Designing a minibinder against a MarR family regulator

The target is a DNA-binding MarR family transcriptional regulator from Mycobacteriales.

Target sequence: MAEEDLVDLFDHLVRVEILLWNAVERRLRDDHAMPLPWFEMMRVADRPGGARVRDIAEALTITEGGASKIVDRVQAAGHAERRRDPTDGRSSRITLTPSGVRGLRAATESVRAELAERIGAVLGADSVDRLDATLRLLRAANLSAAPTAEPTKE

Starting minibinder: MSFSEEDAESIDRAFDAADEYEESGFEDEDALEEILEALEDLAETDPPLAYYNARFFASYVPPSPEEFEELRERIRA

None of these binders has been made or assayed, so every structure and outcome here is a prediction.

We begin with F15L, which is predicted to weaken binding severely. Phe15, in the binder's first helix, lies against the target's Ile62, Gly66, Lys69 and Ile70. With leucine there, the calculation cannot place the binder reliably. Glycine leaves a helix surface exposed, and a broad ring probably covers that patch better than a smaller, branched side chain.

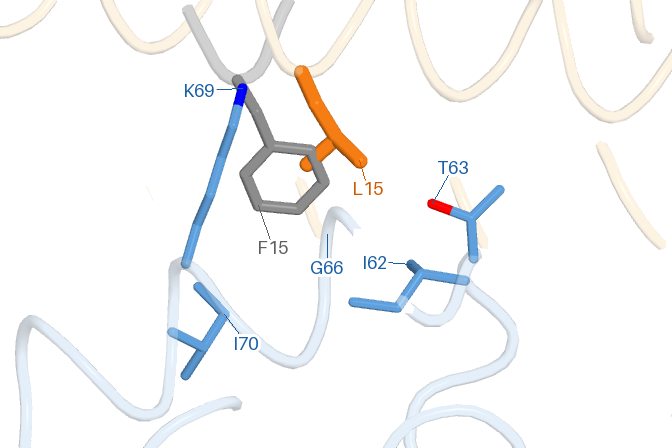
F15L beside target Ile62, Gly66, Lys69 and Ile70, with the old side chain gray, the new one orange and target residues blue. The close-ups each come from a single predicted structure, whose polar contacts are dashed; the discussion ignores those that don't recur across predictions.

Pairing F15L with Y52D is strongly disfavored by the calculation. Tyr52, in the binder's third helix, touches target Leu60 and Thr61 and hydrogen-bonds to the Leu60 backbone. No dependable pose emerges, but F15L does that alone, so we cannot judge the aspartate.

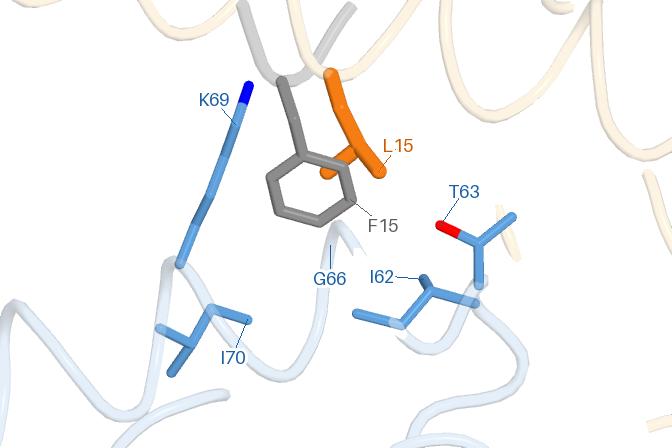
F15L from the paired variant, near target Ile62, Gly66, Lys69 and Ile70.

D12T, F15L and D16Y together are predicted to destabilize the complex greatly. Binder Asp12 normally hydrogen-bonds to target Thr63, and Asp16 forms a salt bridge with target Lys69. The pose is again uncertain, and F15L masks whatever losing these acids might cost.

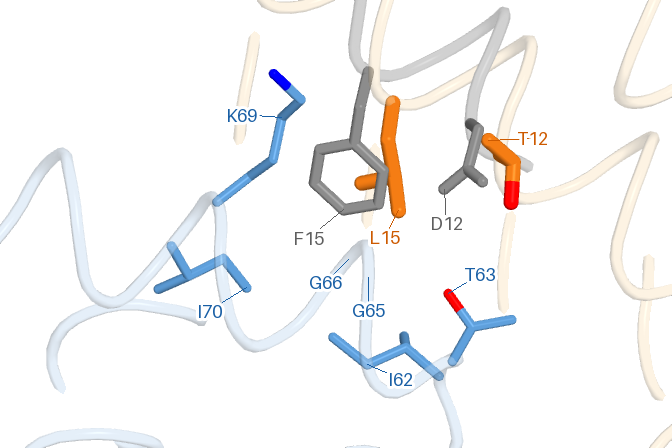
F15L and D12T, with target Ile62, Thr63, Gly66, Lys69 and Ile70.

N53V is predicted to impair binding sharply. Asn53, in the third helix, only grazes target Thr61 and Ile62, and valine grazes just Thr61. Elsewhere, binder Tyr51 gains target Ile18, but Ser59 loses target Trp21 and Arg29, and Tyr60 loses target Pro37. The local contacts explain little; perhaps the beta-branched valine disturbs how this helix sits.

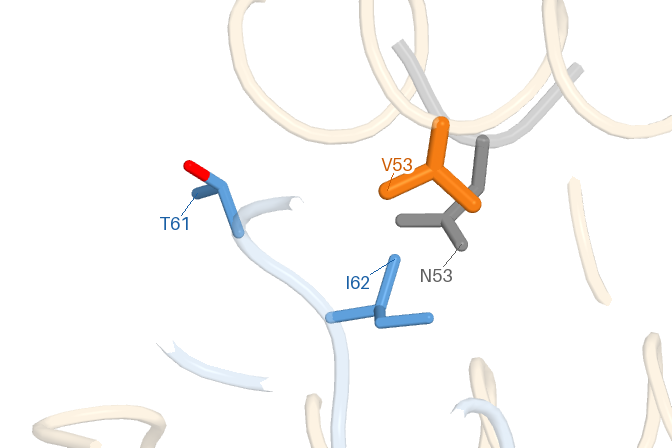
N53V next to target Thr61 and Ile62.

The calculation heavily disfavors the combination of N53R, R55E and F56H. Binder Arg55 had paired with target Glu17 and rested on Trp21, while Phe56 lay against target Pro37, Ile62 and Ile70. The variant has no trustworthy pose. An acid facing Glu17 and a polar ring in a greasy site are both plausible liabilities, but we cannot apportion blame among the substitutions.

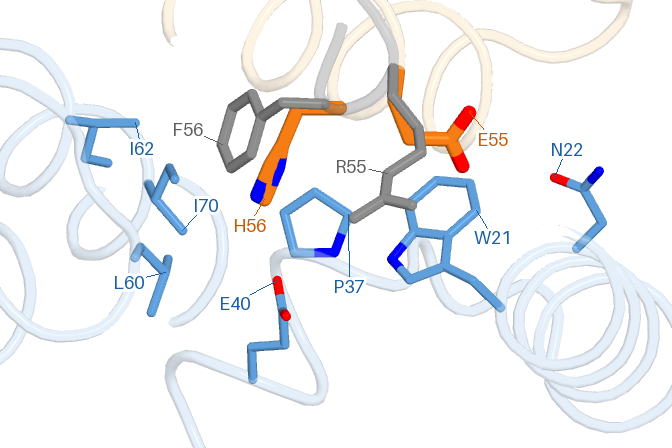
R55E and F56H laid onto the earlier design's pose, near target Trp21, Pro37, Ile62 and Ile70.

F3Y is predicted to weaken binding. Phe3, in the binder's N-terminal loop, lies along target Thr61, Ile62 and Thr63. Tyrosine adds hydrogen bonds to the backbone of Thr61 and Ile62 but gives up packing on Thr61. Those bonds may not repay the lost packing and the cost of taking a hydroxyl out of water.

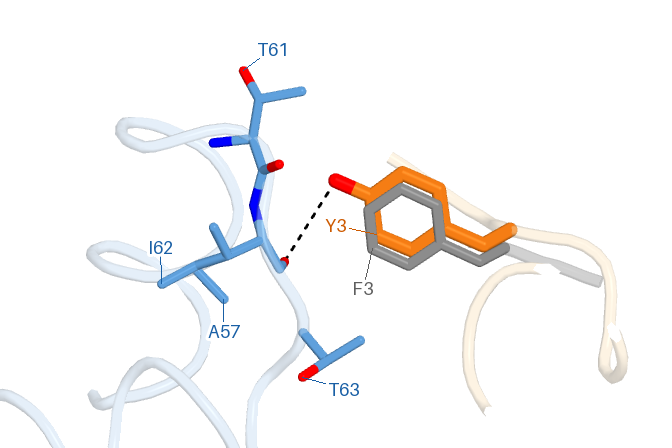
F3Y along target Thr61, Ile62 and Thr63.

F56Y is also disfavored by the calculation. The binder's new tyrosine keeps target Pro37, reaches Leu60 and hydrogen-bonds to Glu40, but leaves Ile62 and Ile70. Among other shifts, binder Pro62 loses target Arg29. The ring seems to trade useful nonpolar contact for a polar partner.

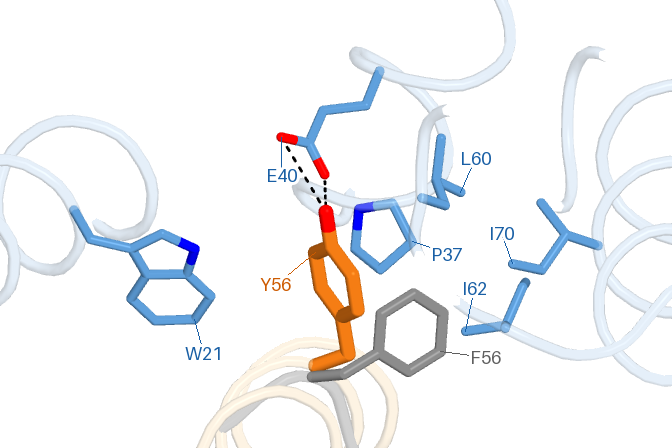
F56Y among target Pro37, Glu40, Leu60, Ile62 and Ile70.

P62G is predicted to improve binding, and this variant becomes the incumbent. Pro62, in the loop after the binder's third helix, leaned on target Arg29, whereas glycine has no lasting contact. Nearby, though, binder Ser59 gains hydrogen bonds to target Glu25 and the backbone of Leu36. Removing the rigid proline may let the end of the helix settle against the target.

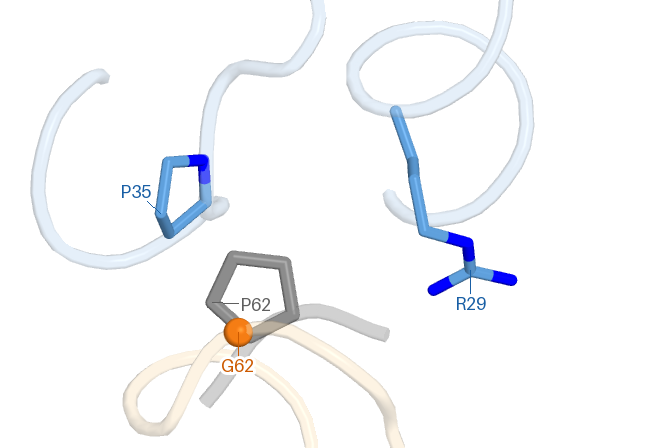
P62G near target Arg29 and Pro35.

Adding E29P and Y52H is predicted to stabilize the complex, so both are carried forward. Binder position 29, in the second helix, has no steady contact before or after. His52 keeps the hydrogen bond to the target's Leu60 backbone and the packing on Thr61, without tyrosine's packing on Leu60. The contacts do not explain the gain, and neither substitution can claim it alone.

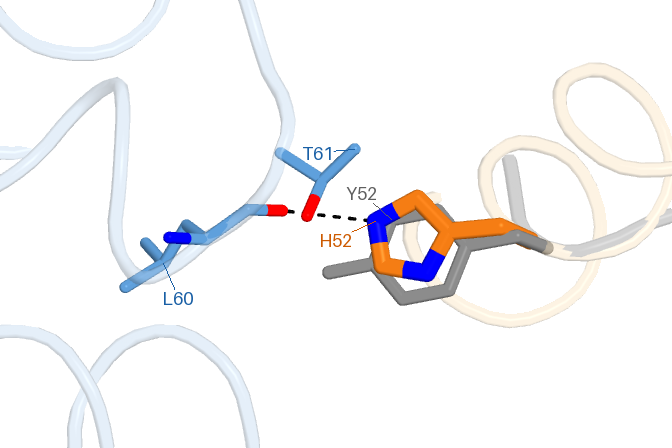
Y52H beside target Leu60 and Thr61.

D12Q is predicted to impair binding substantially. Glutamine still hydrogen-bonds to target Thr63 but no longer nestles against it as aspartate did, and binder Phe56 loses a contact the incumbent makes with target Leu60. The shorter, charged side chain apparently suits this spot for more than its hydrogen bond.

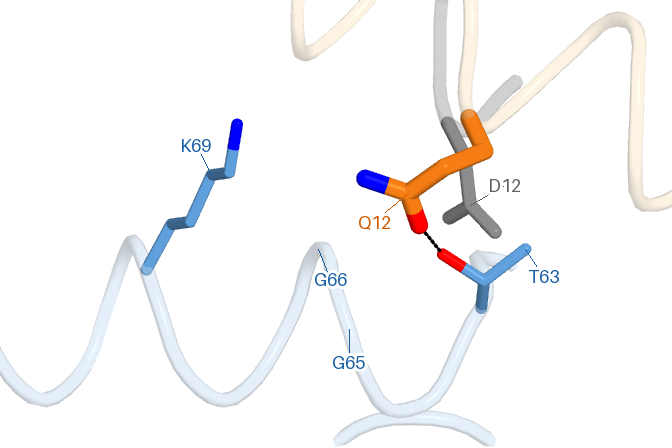
D12Q with target Thr63, Gly65, Gly66 and Lys69.

The calculation favors Y60L, G62S and R72M together, giving us a new incumbent. Binder Tyr60 touched target Pro37, Ile70 and Arg73 and hydrogen-bonded to Arg73; leucine keeps only Pro37. Ser62, like the glycine, has no persistent partner. Arg72, in the fourth helix, brushed target Trp21 and Asn22, and methionine has no stable contact. Binder Tyr51 picks up target Ile18 while Phe56 lets go of Ile70. These contacts offer no clear reason for the gain, which belongs to the set.

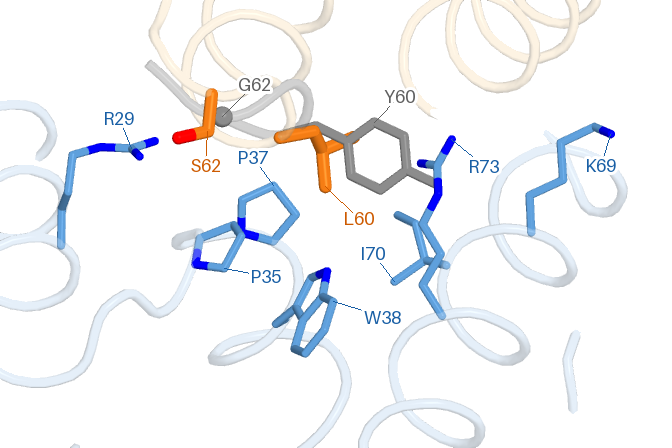
Y60L and G62S, with target Arg29, Pro35, Pro37, Ile70 and Arg73.

M1V with N53V is predicted to destabilize the complex markedly. Binder Met1 rested on target Thr61, while Val1 merely skims target Glu58, and Val53 again only grazes Thr61. New contacts farther along the binder, with target Arg29 and Trp21, do not compensate. Since N53V was costly by itself earlier, we cannot say what M1V contributes.

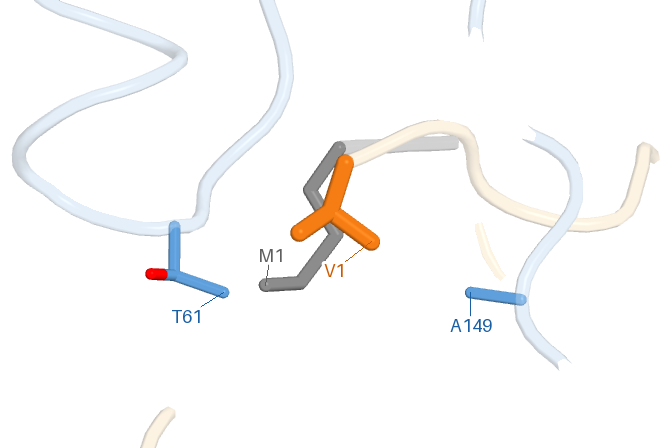
M1V near target Thr61 and Ala149.

S59G is predicted to weaken binding. Binder Ser59 hydrogen-bonds to target Glu25 and the Leu36 backbone and fits against Glu25 and Pro37. Glycine retains only the bond from its own backbone to target Arg29. Although binder Phe56 and Leu60 reach target Ile70 and Arg76 reaches Ile18, the small polar side chain seems to be worth more.

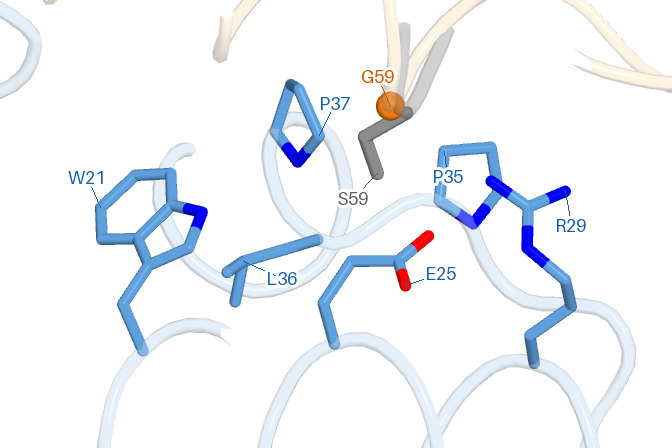
S59G among target Glu25, Arg29, Leu36 and Pro37.

F56P is strongly disfavored by the calculation. In the incumbent, Phe56 spans target Pro37, Glu40, Leu60 and Ile62; proline touches only Trp21. Other contacts rearrange, with binder Tyr51 leaving target Ile18 and His52 losing a bond to the Thr61 backbone. Proline probably both empties the site and strains the helix.

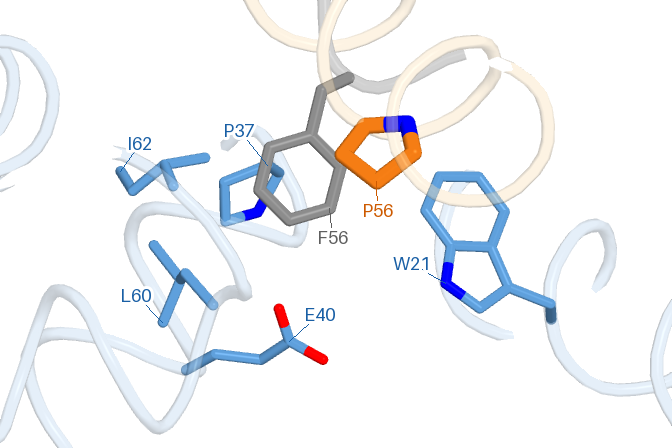
F56P with target Trp21, Pro37, Glu40, Leu60 and Ile62.

F3L combined with R55Y is predicted to weaken binding greatly. Binder Leu3 keeps target Ile62 and Thr63 but, like tyrosine earlier, loses packing on Thr61. Tyr55 lies on target Ile18 and Trp21 but cannot replace the salt bridge to Glu17. Binder His52 also loses its hold on Thr61, despite new packing elsewhere. Either substitution could be responsible.

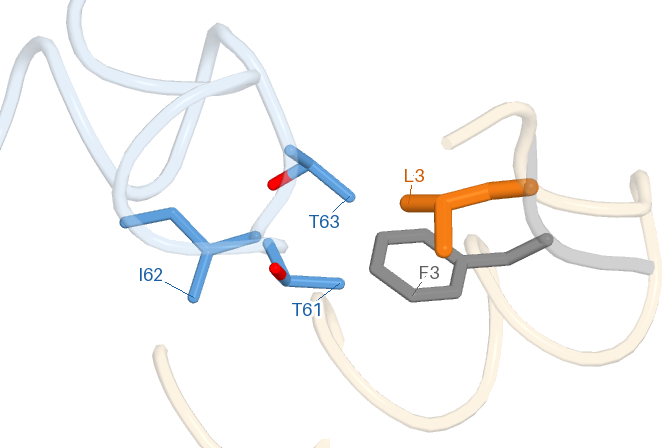
F3L along target Thr61, Ile62 and Thr63.

E23R, A43G and F56M together are predicted to impair binding severely. Binder positions 23 and 43, in the first and second helices, make no regular contact either way. Met56 keeps target Pro37 and Ile62 but drops Glu40 and Leu60. A flexible chain may fill the site less well than a ring, though the charge reversal or a glycine within a helix could also matter.

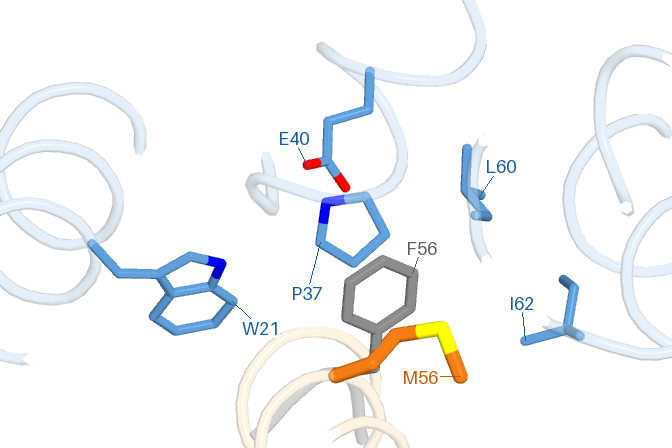
F56M among target Pro37, Glu40, Leu60 and Ile62.

A18R with S59A is predicted to destabilize the complex by a wide margin. Binder Ala18, in the first helix, sat at the fringe of target Arg73, and arginine brings a like charge close to it. Ala59 keeps target Pro37 and the backbone bond to Arg29, but loses the hydrogen bonds to Glu25 and Leu36. Repulsion and the missing hydroxyl may both contribute.

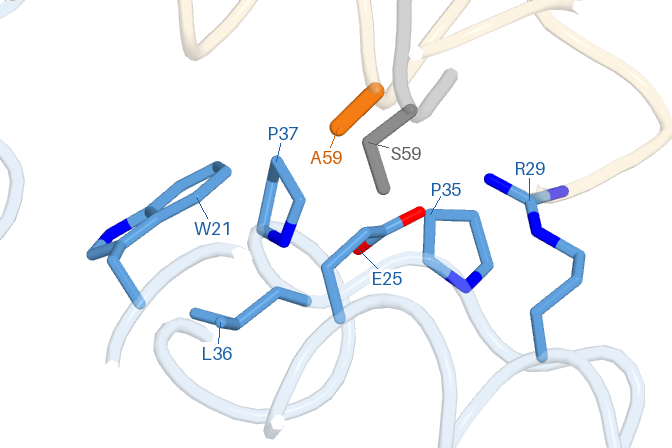
S59A with target Glu25, Arg29, Leu36 and Pro37.

The best design is therefore the incumbent carrying E29P, Y52H, Y60L, P62S and R72M. The calculation favors it far above the start and models its interface with confidence.

Final minibinder: MSFSEEDAESIDRAFDAADEYEESGFEDPDALEEILEALEDLAETDPPLAYHNARFFASLVSPSPEEFEELMERIRA

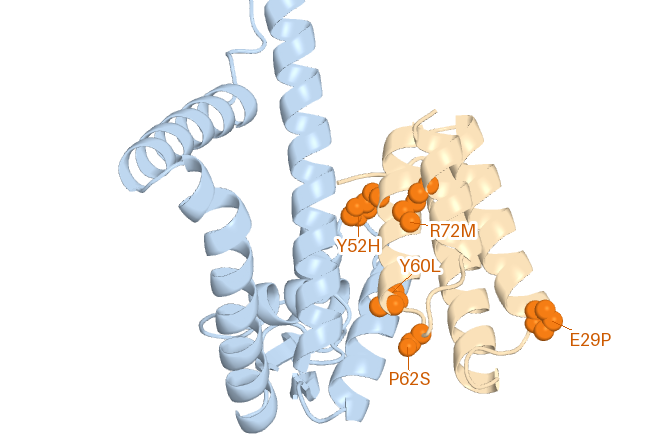
The whole final complex, with the target pale blue, the binder pale orange and side chains that differ from the start as orange spheres.

So what does this target want? The predictions favor phenylalanine at three binder positions: 3, along the target's Thr61 to Thr63 loop; 15, over target Gly66 and its neighbors; and 56, between target Pro37 and Ile62. They favor short polar side chains at particular spots, with Asp12 on target Thr63 and Ser59 between target Glu25 and Leu36. The preferred design also matches charges, setting binder Asp16, Asp19 and Glu22 against target Lys69 and Arg73, and binder Arg55 against target Glu17, though no variant isolates these salt bridges. It accommodates His52 and Leu60, and glycine or serine can follow proline at binder position 62.

The predictions argue against shrinking Phe15, adding a hydroxyl to Phe3 or Phe56, putting proline at 56, swapping Asp12 for glutamine, removing the Ser59 side chain or placing valine at 53. More tentatively, they discourage positive charge beside target Arg73. In these models, an extra hydrogen bond is no guarantee of stronger binding when it comes at the expense of a well-seated ring.